Mutating an antibody Fv against a small secreted fungal protein

Target, a small secreted protein from Pezizomycotina (possibly one domain of it): MHFMKITAFLFLTSAAGVLAAPTNAIIRRGAARTFAELSISSGTAGNAEAEAKAVFPTPSDLASVSSDDLDTLKTERETAEDAETDGFNPAIDDATDDATKTALQNGKIKNKVLKLTGEVLALKIAQAQGDENADKIAEEQEKLDTNIQLDKEAAGQESQTVDFDGN

Starting Fv, heavy and light variable domains: VH: QVQLVESGAEVKKPGSSVKVSCKASGGSIKKYPFSWVRQAPGQGPEWMGGIIPLIDFTKYAPKFQGRVTITADDFAGTVYMELSSLRSEDTAMYYCAKGLSSKHRYALDVWGKGTTVTVSS VL: QSVLTQPPSVSAAPGQKVTISCSGSSSNIGKFGVSWYQQLPGTAPKLLIYDNNKRPSGIPDRFSGSKSGTSATLGITGLQTGDEADYYCGTRDSRFPNVYVFGGGTKLTVL

The site is mostly helical. It takes in N106, I109 and K112 on one stretch of the target and, on another, exposed residues from E142 to A154, followed by A155 and Q157 in a loop. Target residues carry no prefix. Antibody residues are marked H: or L: and numbered sequentially along each chain, without an antibody numbering scheme.

All structures here are predictions, and each reported effect comes from a model's assessment of the interface, not from a measurement. Every mutant is made from, and compared with, the best design so far, called the parent sequence. At the outset this is the starting Fv, which the model cannot place on the target with confidence.

L:R92->L, in CDR-L3, ranks far better. The Fv now settles into a defined position, with the leucine lying against E153. Glutamate has a short hydrocarbon stem beneath its charge, and a leucine can rest on that. Since the arginine version has no reliable structure, the old and new contacts cannot be compared, though a compact nonpolar residue may simply fit this part of the loop better than a long charged one. This mutant becomes the parent sequence.

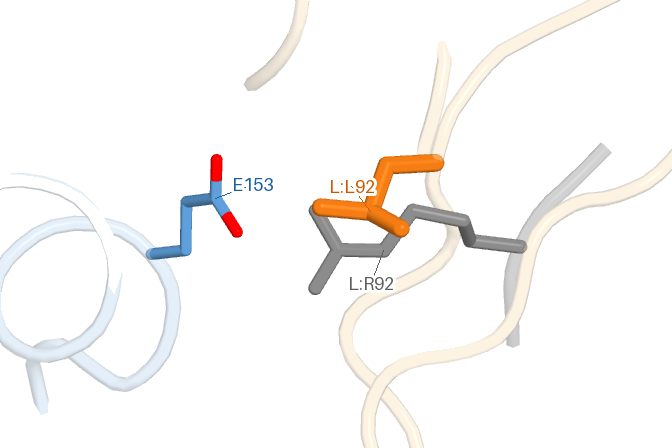
L:R92->L beside E153, with the old side chain in gray, the new one in orange and target residues in blue. These views use one predicted model apiece and draw its polar contacts as dashes; the text counts only contacts that most of the models share.

L:P97->K, also in CDR-L3, is much less likely to bind, by the model. The proline only grazes T102, yet with lysine in its place the model no longer finds a convincing arrangement for the complex. So slight a contact hardly explains the loss. Proline restricts the backbone, and it may hold the loop in the shape its neighbours need. The proline stays.

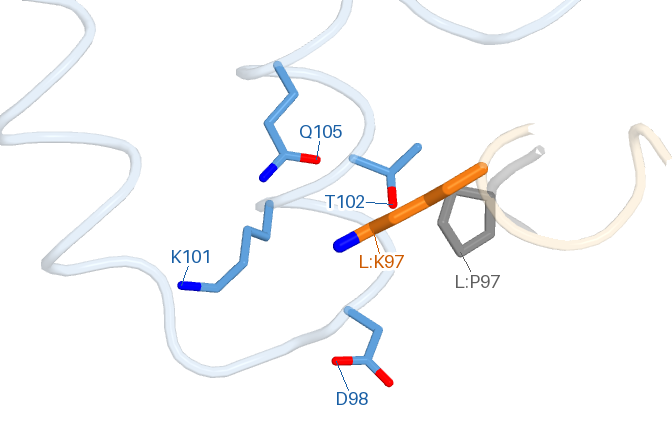
L:P97->K overlaid on the parent's pose, with D98, K101, T102 and Q105 of the target.

H:R105->Y, in CDR-H3, ranks about level with the parent sequence. The arginine leans on L150 and forms a salt bridge with E153. The tyrosine lies against both residues and hydrogen-bonds to E153. The positive charge therefore seems dispensable, provided the side chain can cover nonpolar surface and offer the glutamate a polar partner. With nothing gained, the arginine is kept.

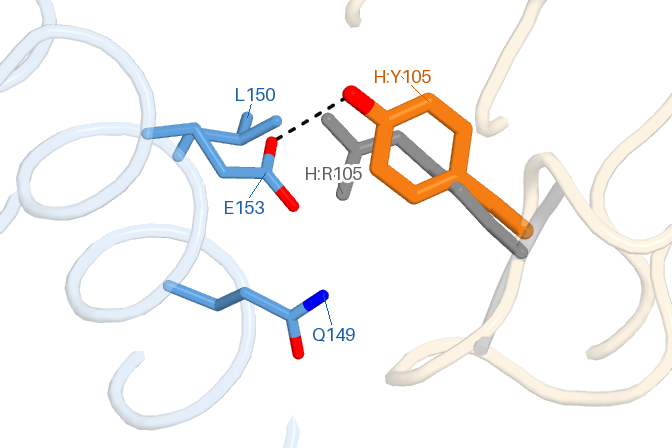
H:R105->Y with Q149, L150 and E153.

H:I55->Y, in CDR-H2, is expected to be a much weaker binder. The isoleucine nestles against K143 and T146 while its backbone hydrogen-bonds to K112, so this one residue links both stretches of the site. The mutant cannot be docked with any certainty. A plausible reading is that the ring is too bulky to sit there while the backbone stays within reach of K112. The mutation is dropped.

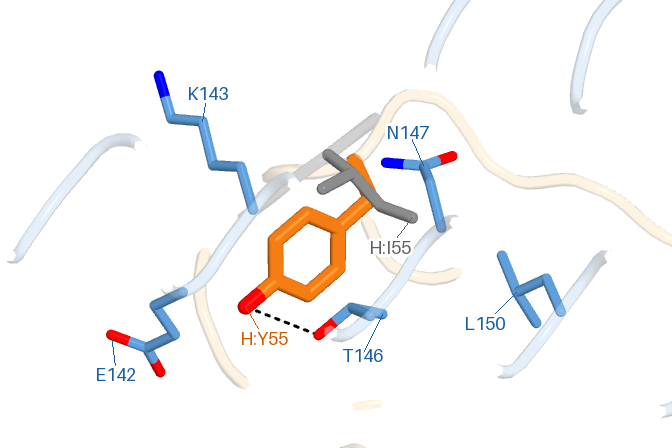
H:I55->Y among E142, K143, T146, N147 and L150.

H:S102->I, in CDR-H3, ranks worse. The serine sits against T146 and hydrogen-bonds to it, whereas the isoleucine cannot make that bond and only brushes the threonine. H:K31 gains contact and a salt bridge with E142, but at the other end of the site L:F32 and L:L92 come off E153, and L:K31 loses its hydrogen bond to the A155 backbone. The larger, branched side chain seems to tip the Fv away from its light-chain contacts. The serine remains.

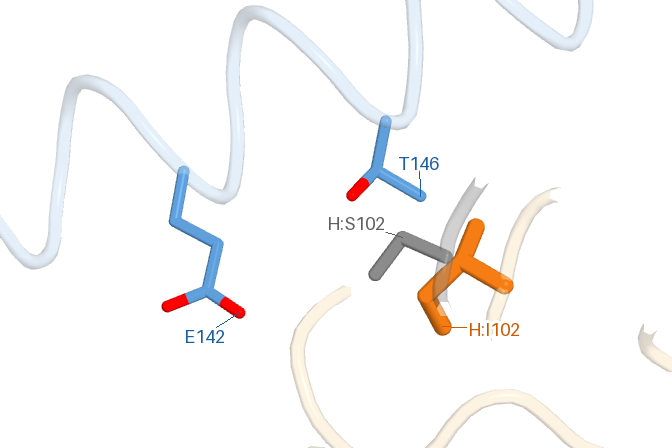
H:S102->I next to E142 and T146.

With H:I55->R, the model finds binding far less likely. No dependable complex emerges, so the isoleucine's fit against K143 and T146 and its backbone bond to K112 have no visible replacement. Like tyrosine, arginine is longer and more polar than isoleucine, and it would also bring a positive charge close to two target lysines. Either size or charge could contribute. The parent sequence is unchanged.

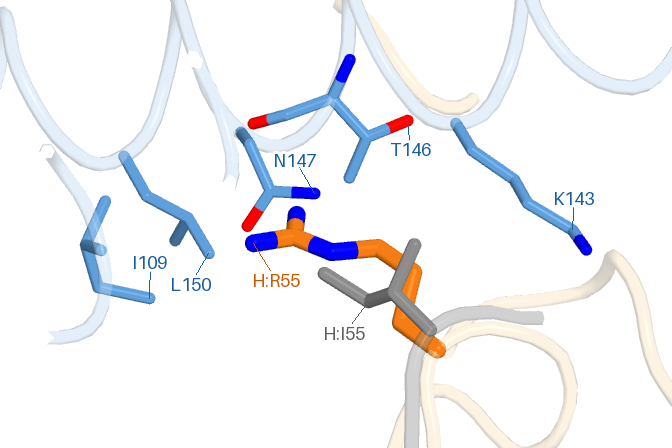
H:I55->R overlaid on the parent's pose, near I109, K143, T146, N147 and L150.

L:N98->I, in CDR-L3, leaves the ranking essentially where it was. The asparagine hydrogen-bonds to Q157 and to the backbone of E153. The isoleucine gives up those bonds and instead rests against A154 and Q157. Nonpolar contact apparently pays about as well as hydrogen bonding where the helix runs into the loop. The mutation is not carried forward.

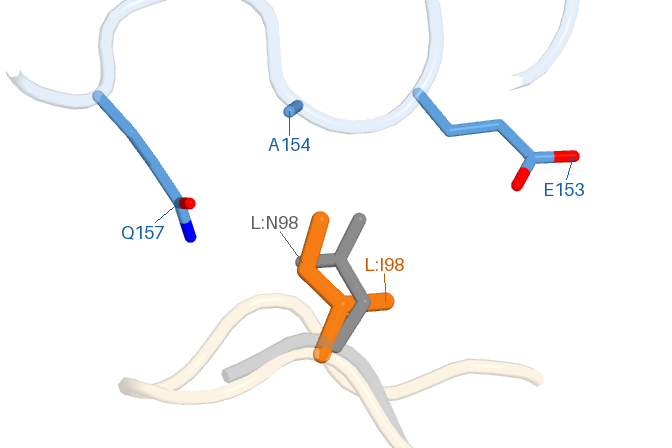
L:N98->I with E153, A154 and Q157.

H:F57->Y, in CDR-H2, ranks far worse. The phenylalanine lies on I109 and L150, a hydrophobic patch in an otherwise largely polar site. The mutant is modelled in a different pose, with the tyrosine touching D61 and A63 and hydrogen-bonding to D61. The only chemical difference is a hydroxyl, which suggests that the original spot lacks room or a partner for it. The new hydrogen bond belongs to a poorly ranked pose and is no reason to keep the mutation.

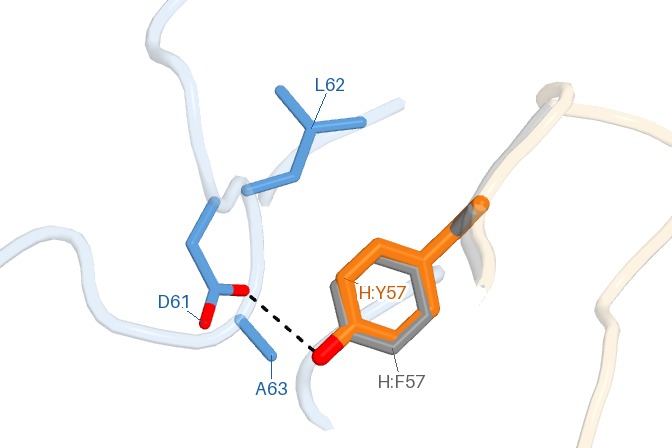
H:F57->Y near D61, L62 and A63, with the parent superposed on the mutant's pose.

H:F57->I is also predicted to be a far weaker binder. The pose shifts, and the isoleucine meets K112 instead of I109 and L150. H:S102 no longer sits snugly on T146, and L:K31 loses its bond to the A155 backbone. Hydrophobicity alone is evidently not enough. Taken with the tyrosine result, this points to a need for the reach and flat face of a ring without a polar tip. The phenylalanine is retained.

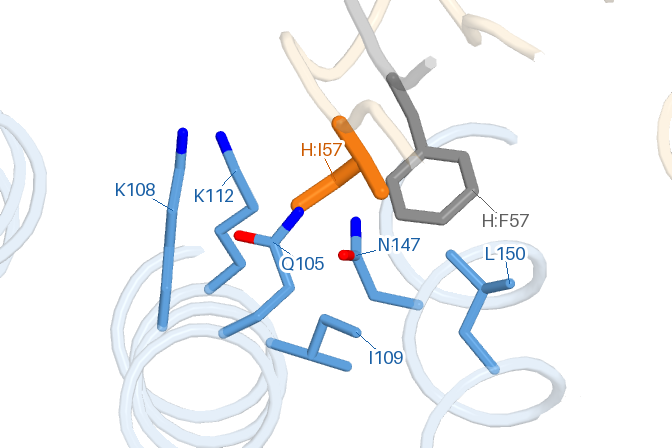
H:F57->I with Q105, K108, I109, K112, N147 and L150.

H:I55->N is less likely to bind, by the model. The asparagine keeps the backbone bond to K112 and the contacts with K143 and T146, and even adds a hydrogen bond to N147, while L:K31 loses its bond to the A155 backbone. The penalty is milder than for tyrosine or arginine, consistent with a side chain closer to isoleucine in size. Across these substitutions, the position appears to prefer something both compact and nonpolar, and the added hydrogen bond does not compensate. The isoleucine stays.

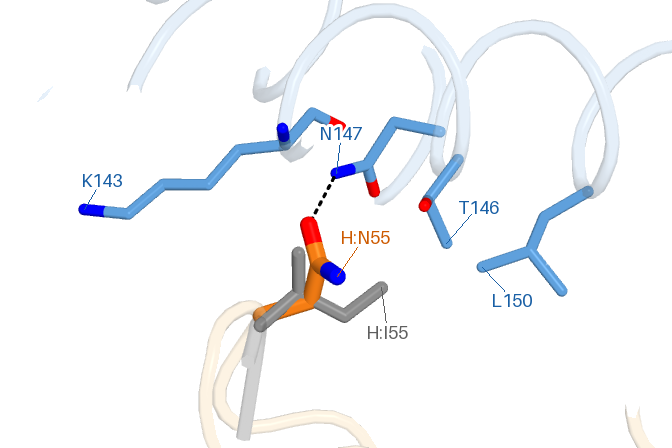
H:I55->N with K143, T146, N147 and L150.

H:K103->L, in CDR-H3, ranks better. The lysine makes no lasting contact with the target, despite the acidic D145 nearby. The leucine settles against D145 and Q149, which lie a helical turn apart. A backbone hydrogen bond from L:S94 to Q157 is lost, but the added contact seems to outweigh it. As at L:L92, a leucine finds usable surface along polar side chains. This mutant is the new parent sequence.

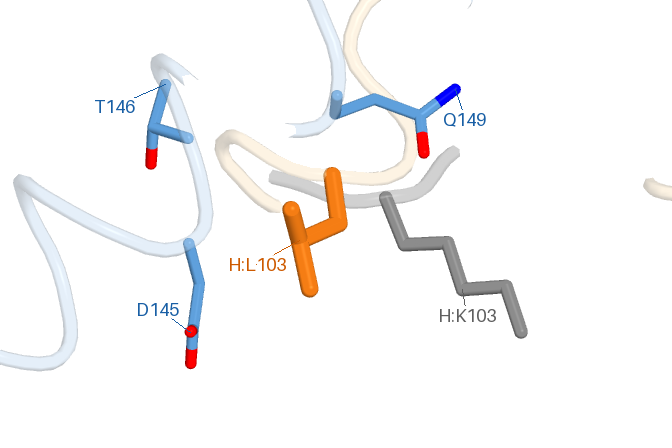
H:K103->L beside D145, T146 and Q149.

L:F32->L, in CDR-L1, is expected to bind about as well as the parent sequence. Both side chains lie against E153. Elsewhere, the L:S94 bond to Q157 returns, while H:F57 slips off I109 and L:N98 loses its bond to the E153 backbone. These changes appear to balance, and an aromatic ring does not seem necessary at this position. The parent sequence keeps its phenylalanine.

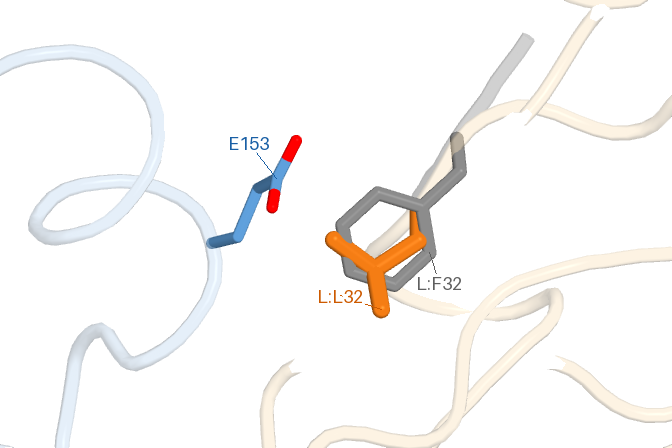
L:F32->L against E153.

The model ranks H:I52->Y, in CDR-H2, worse. The isoleucine touches T146 and L150. The tyrosine keeps T146 and reaches out to hydrogen-bond with E142, but leaves L150. The neighbours rearrange, with H:S102 moving from T146 to E142 and H:R105 coming to rest on L150. The ring probably crowds the close fit around T146, and the new polar contact does not make up for it. The mutation is set aside.

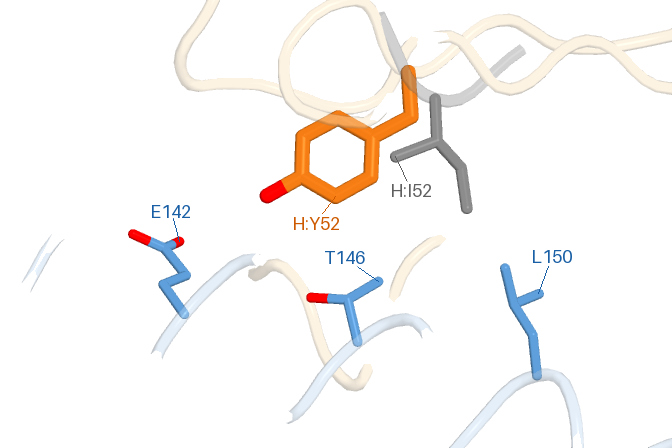
H:I52->Y with E142, T146 and L150.

L:F32->R is expected to be a much weaker binder. The arginine still lies against E153, as the phenylalanine does, and adds a hydrogen bond to its backbone, though it forms no salt bridge. These contacts do not account for so large a drop. Since leucine is tolerated, the position may need a nonpolar side chain, and a positive charge near the target's K152 could be unwelcome. The parent sequence stands.

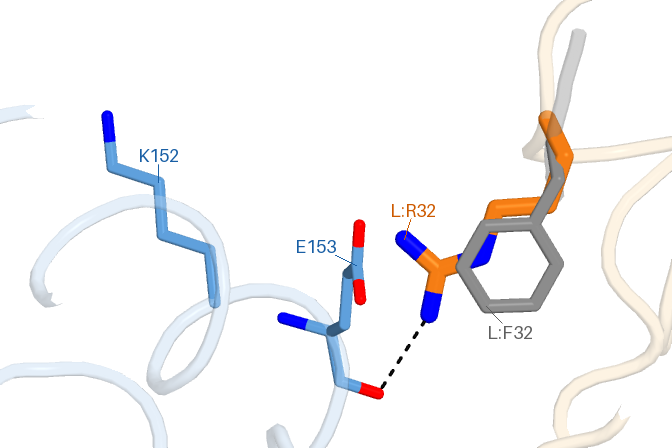
L:F32->R near K152 and E153.

L:N98->Y is more likely to bind, by the model. In place of the asparagine's hydrogen bonds to Q157 and the E153 backbone, the tyrosine spreads across I109, L150 and E153 and hydrogen-bonds to the backbone of L150. L:P97 now rests on Q157, and H:F57 gives up its contact with I109. Isoleucine at this position reached only A154 and Q157 and made no difference, so the gain likely comes from a side chain long enough to reach the hydrophobic patch, perhaps helped by its hydrogen bond. This mutant takes over as the parent sequence.

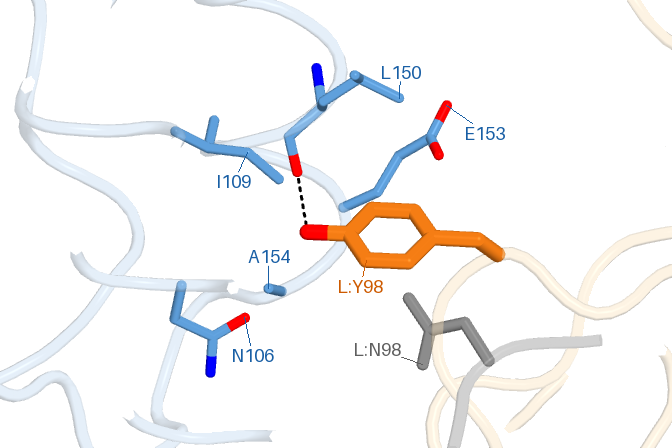
L:N98->Y with N106, I109, L150, E153 and A154, the parent superposed on the mutant's pose.

H:L103->S ranks worse. The leucine's contacts with D145 and Q149 disappear, and the serine finds no stable partner on the target. L:Y98 also loses its hydrogen bond to the L150 backbone. Neither the long, charged lysine nor the small, polar serine engages this spot, which suggests that leucine helps through its nonpolar bulk and not merely by removing a charge. The leucine is kept.

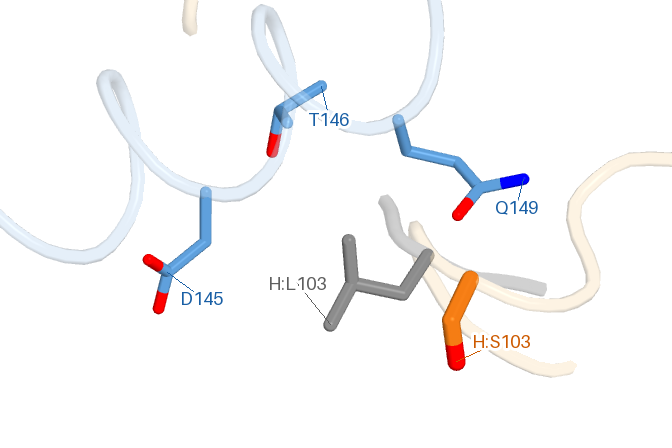
H:L103->S beside D145, T146 and Q149.

The best design overall is L:R92->L + H:K103->L + L:N98->Y. It ranks far better than the starting Fv, and its interface is predicted with confidence.

Final sequence: VH: QVQLVESGAEVKKPGSSVKVSCKASGGSIKKYPFSWVRQAPGQGPEWMGGIIPLIDFTKYAPKFQGRVTITADDFAGTVYMELSSLRSEDTAMYYCAKGLSSLHRYALDVWGKGTTVTVSS VL: QSVLTQPPSVSAAPGQKVTISCSGSSSNIGKFGVSWYQQLPGTAPKLLIYDNNKRPSGIPDRFSGSKSGTSATLGITGLQTGDEADYYCGTLDSRFPYVYVFGGGTKLTVL

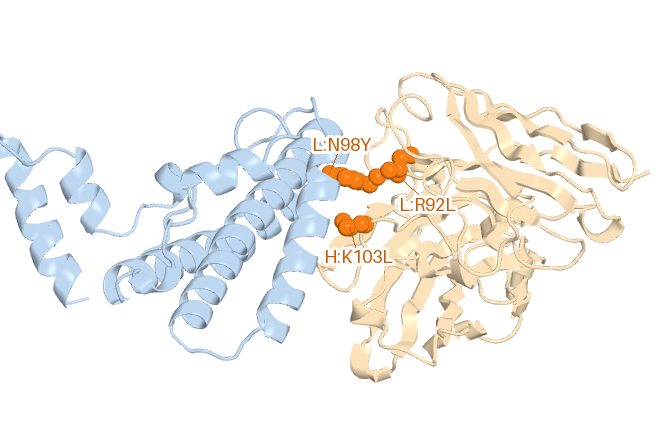
The final complex, with the target in pale blue, the Fv in pale orange and the side chains that differ from the start as orange spheres.

For this target, the predictions favor nonpolar side chains fitted along the helix from E142 to E153, even over its polar residues. Around K143 and T146, they favor compact aliphatic residues at H:I52 and H:I55, the latter also bonding to K112 through its backbone, and a small polar residue at H:S102. Leucine at H:103 covers D145 and Q149. At the E142 end, H:L54 adds contact and H:K31 a salt bridge, though neither is tested by mutation.

The hydrophobic patch is best served by aromatic rings, with phenylalanine at H:57 on L150 and tyrosine at L:98 spanning I109, L150 and E153. Against E153, the model prefers leucine at L:92, phenylalanine or leucine at L:32, and a polar partner at H:105, where arginine and tyrosine do equally well. Proline at L:97, beside Q157, is worth keeping.

The predictions disfavor positive charges at L:32, L:92, L:97, H:55 and H:103, larger side chains at H:52, H:55 and H:102, and either adding a hydroxyl to H:F57 or removing its ring. A new hydrogen bond alone is a poor guide here, since several lower-ranked mutants gain one.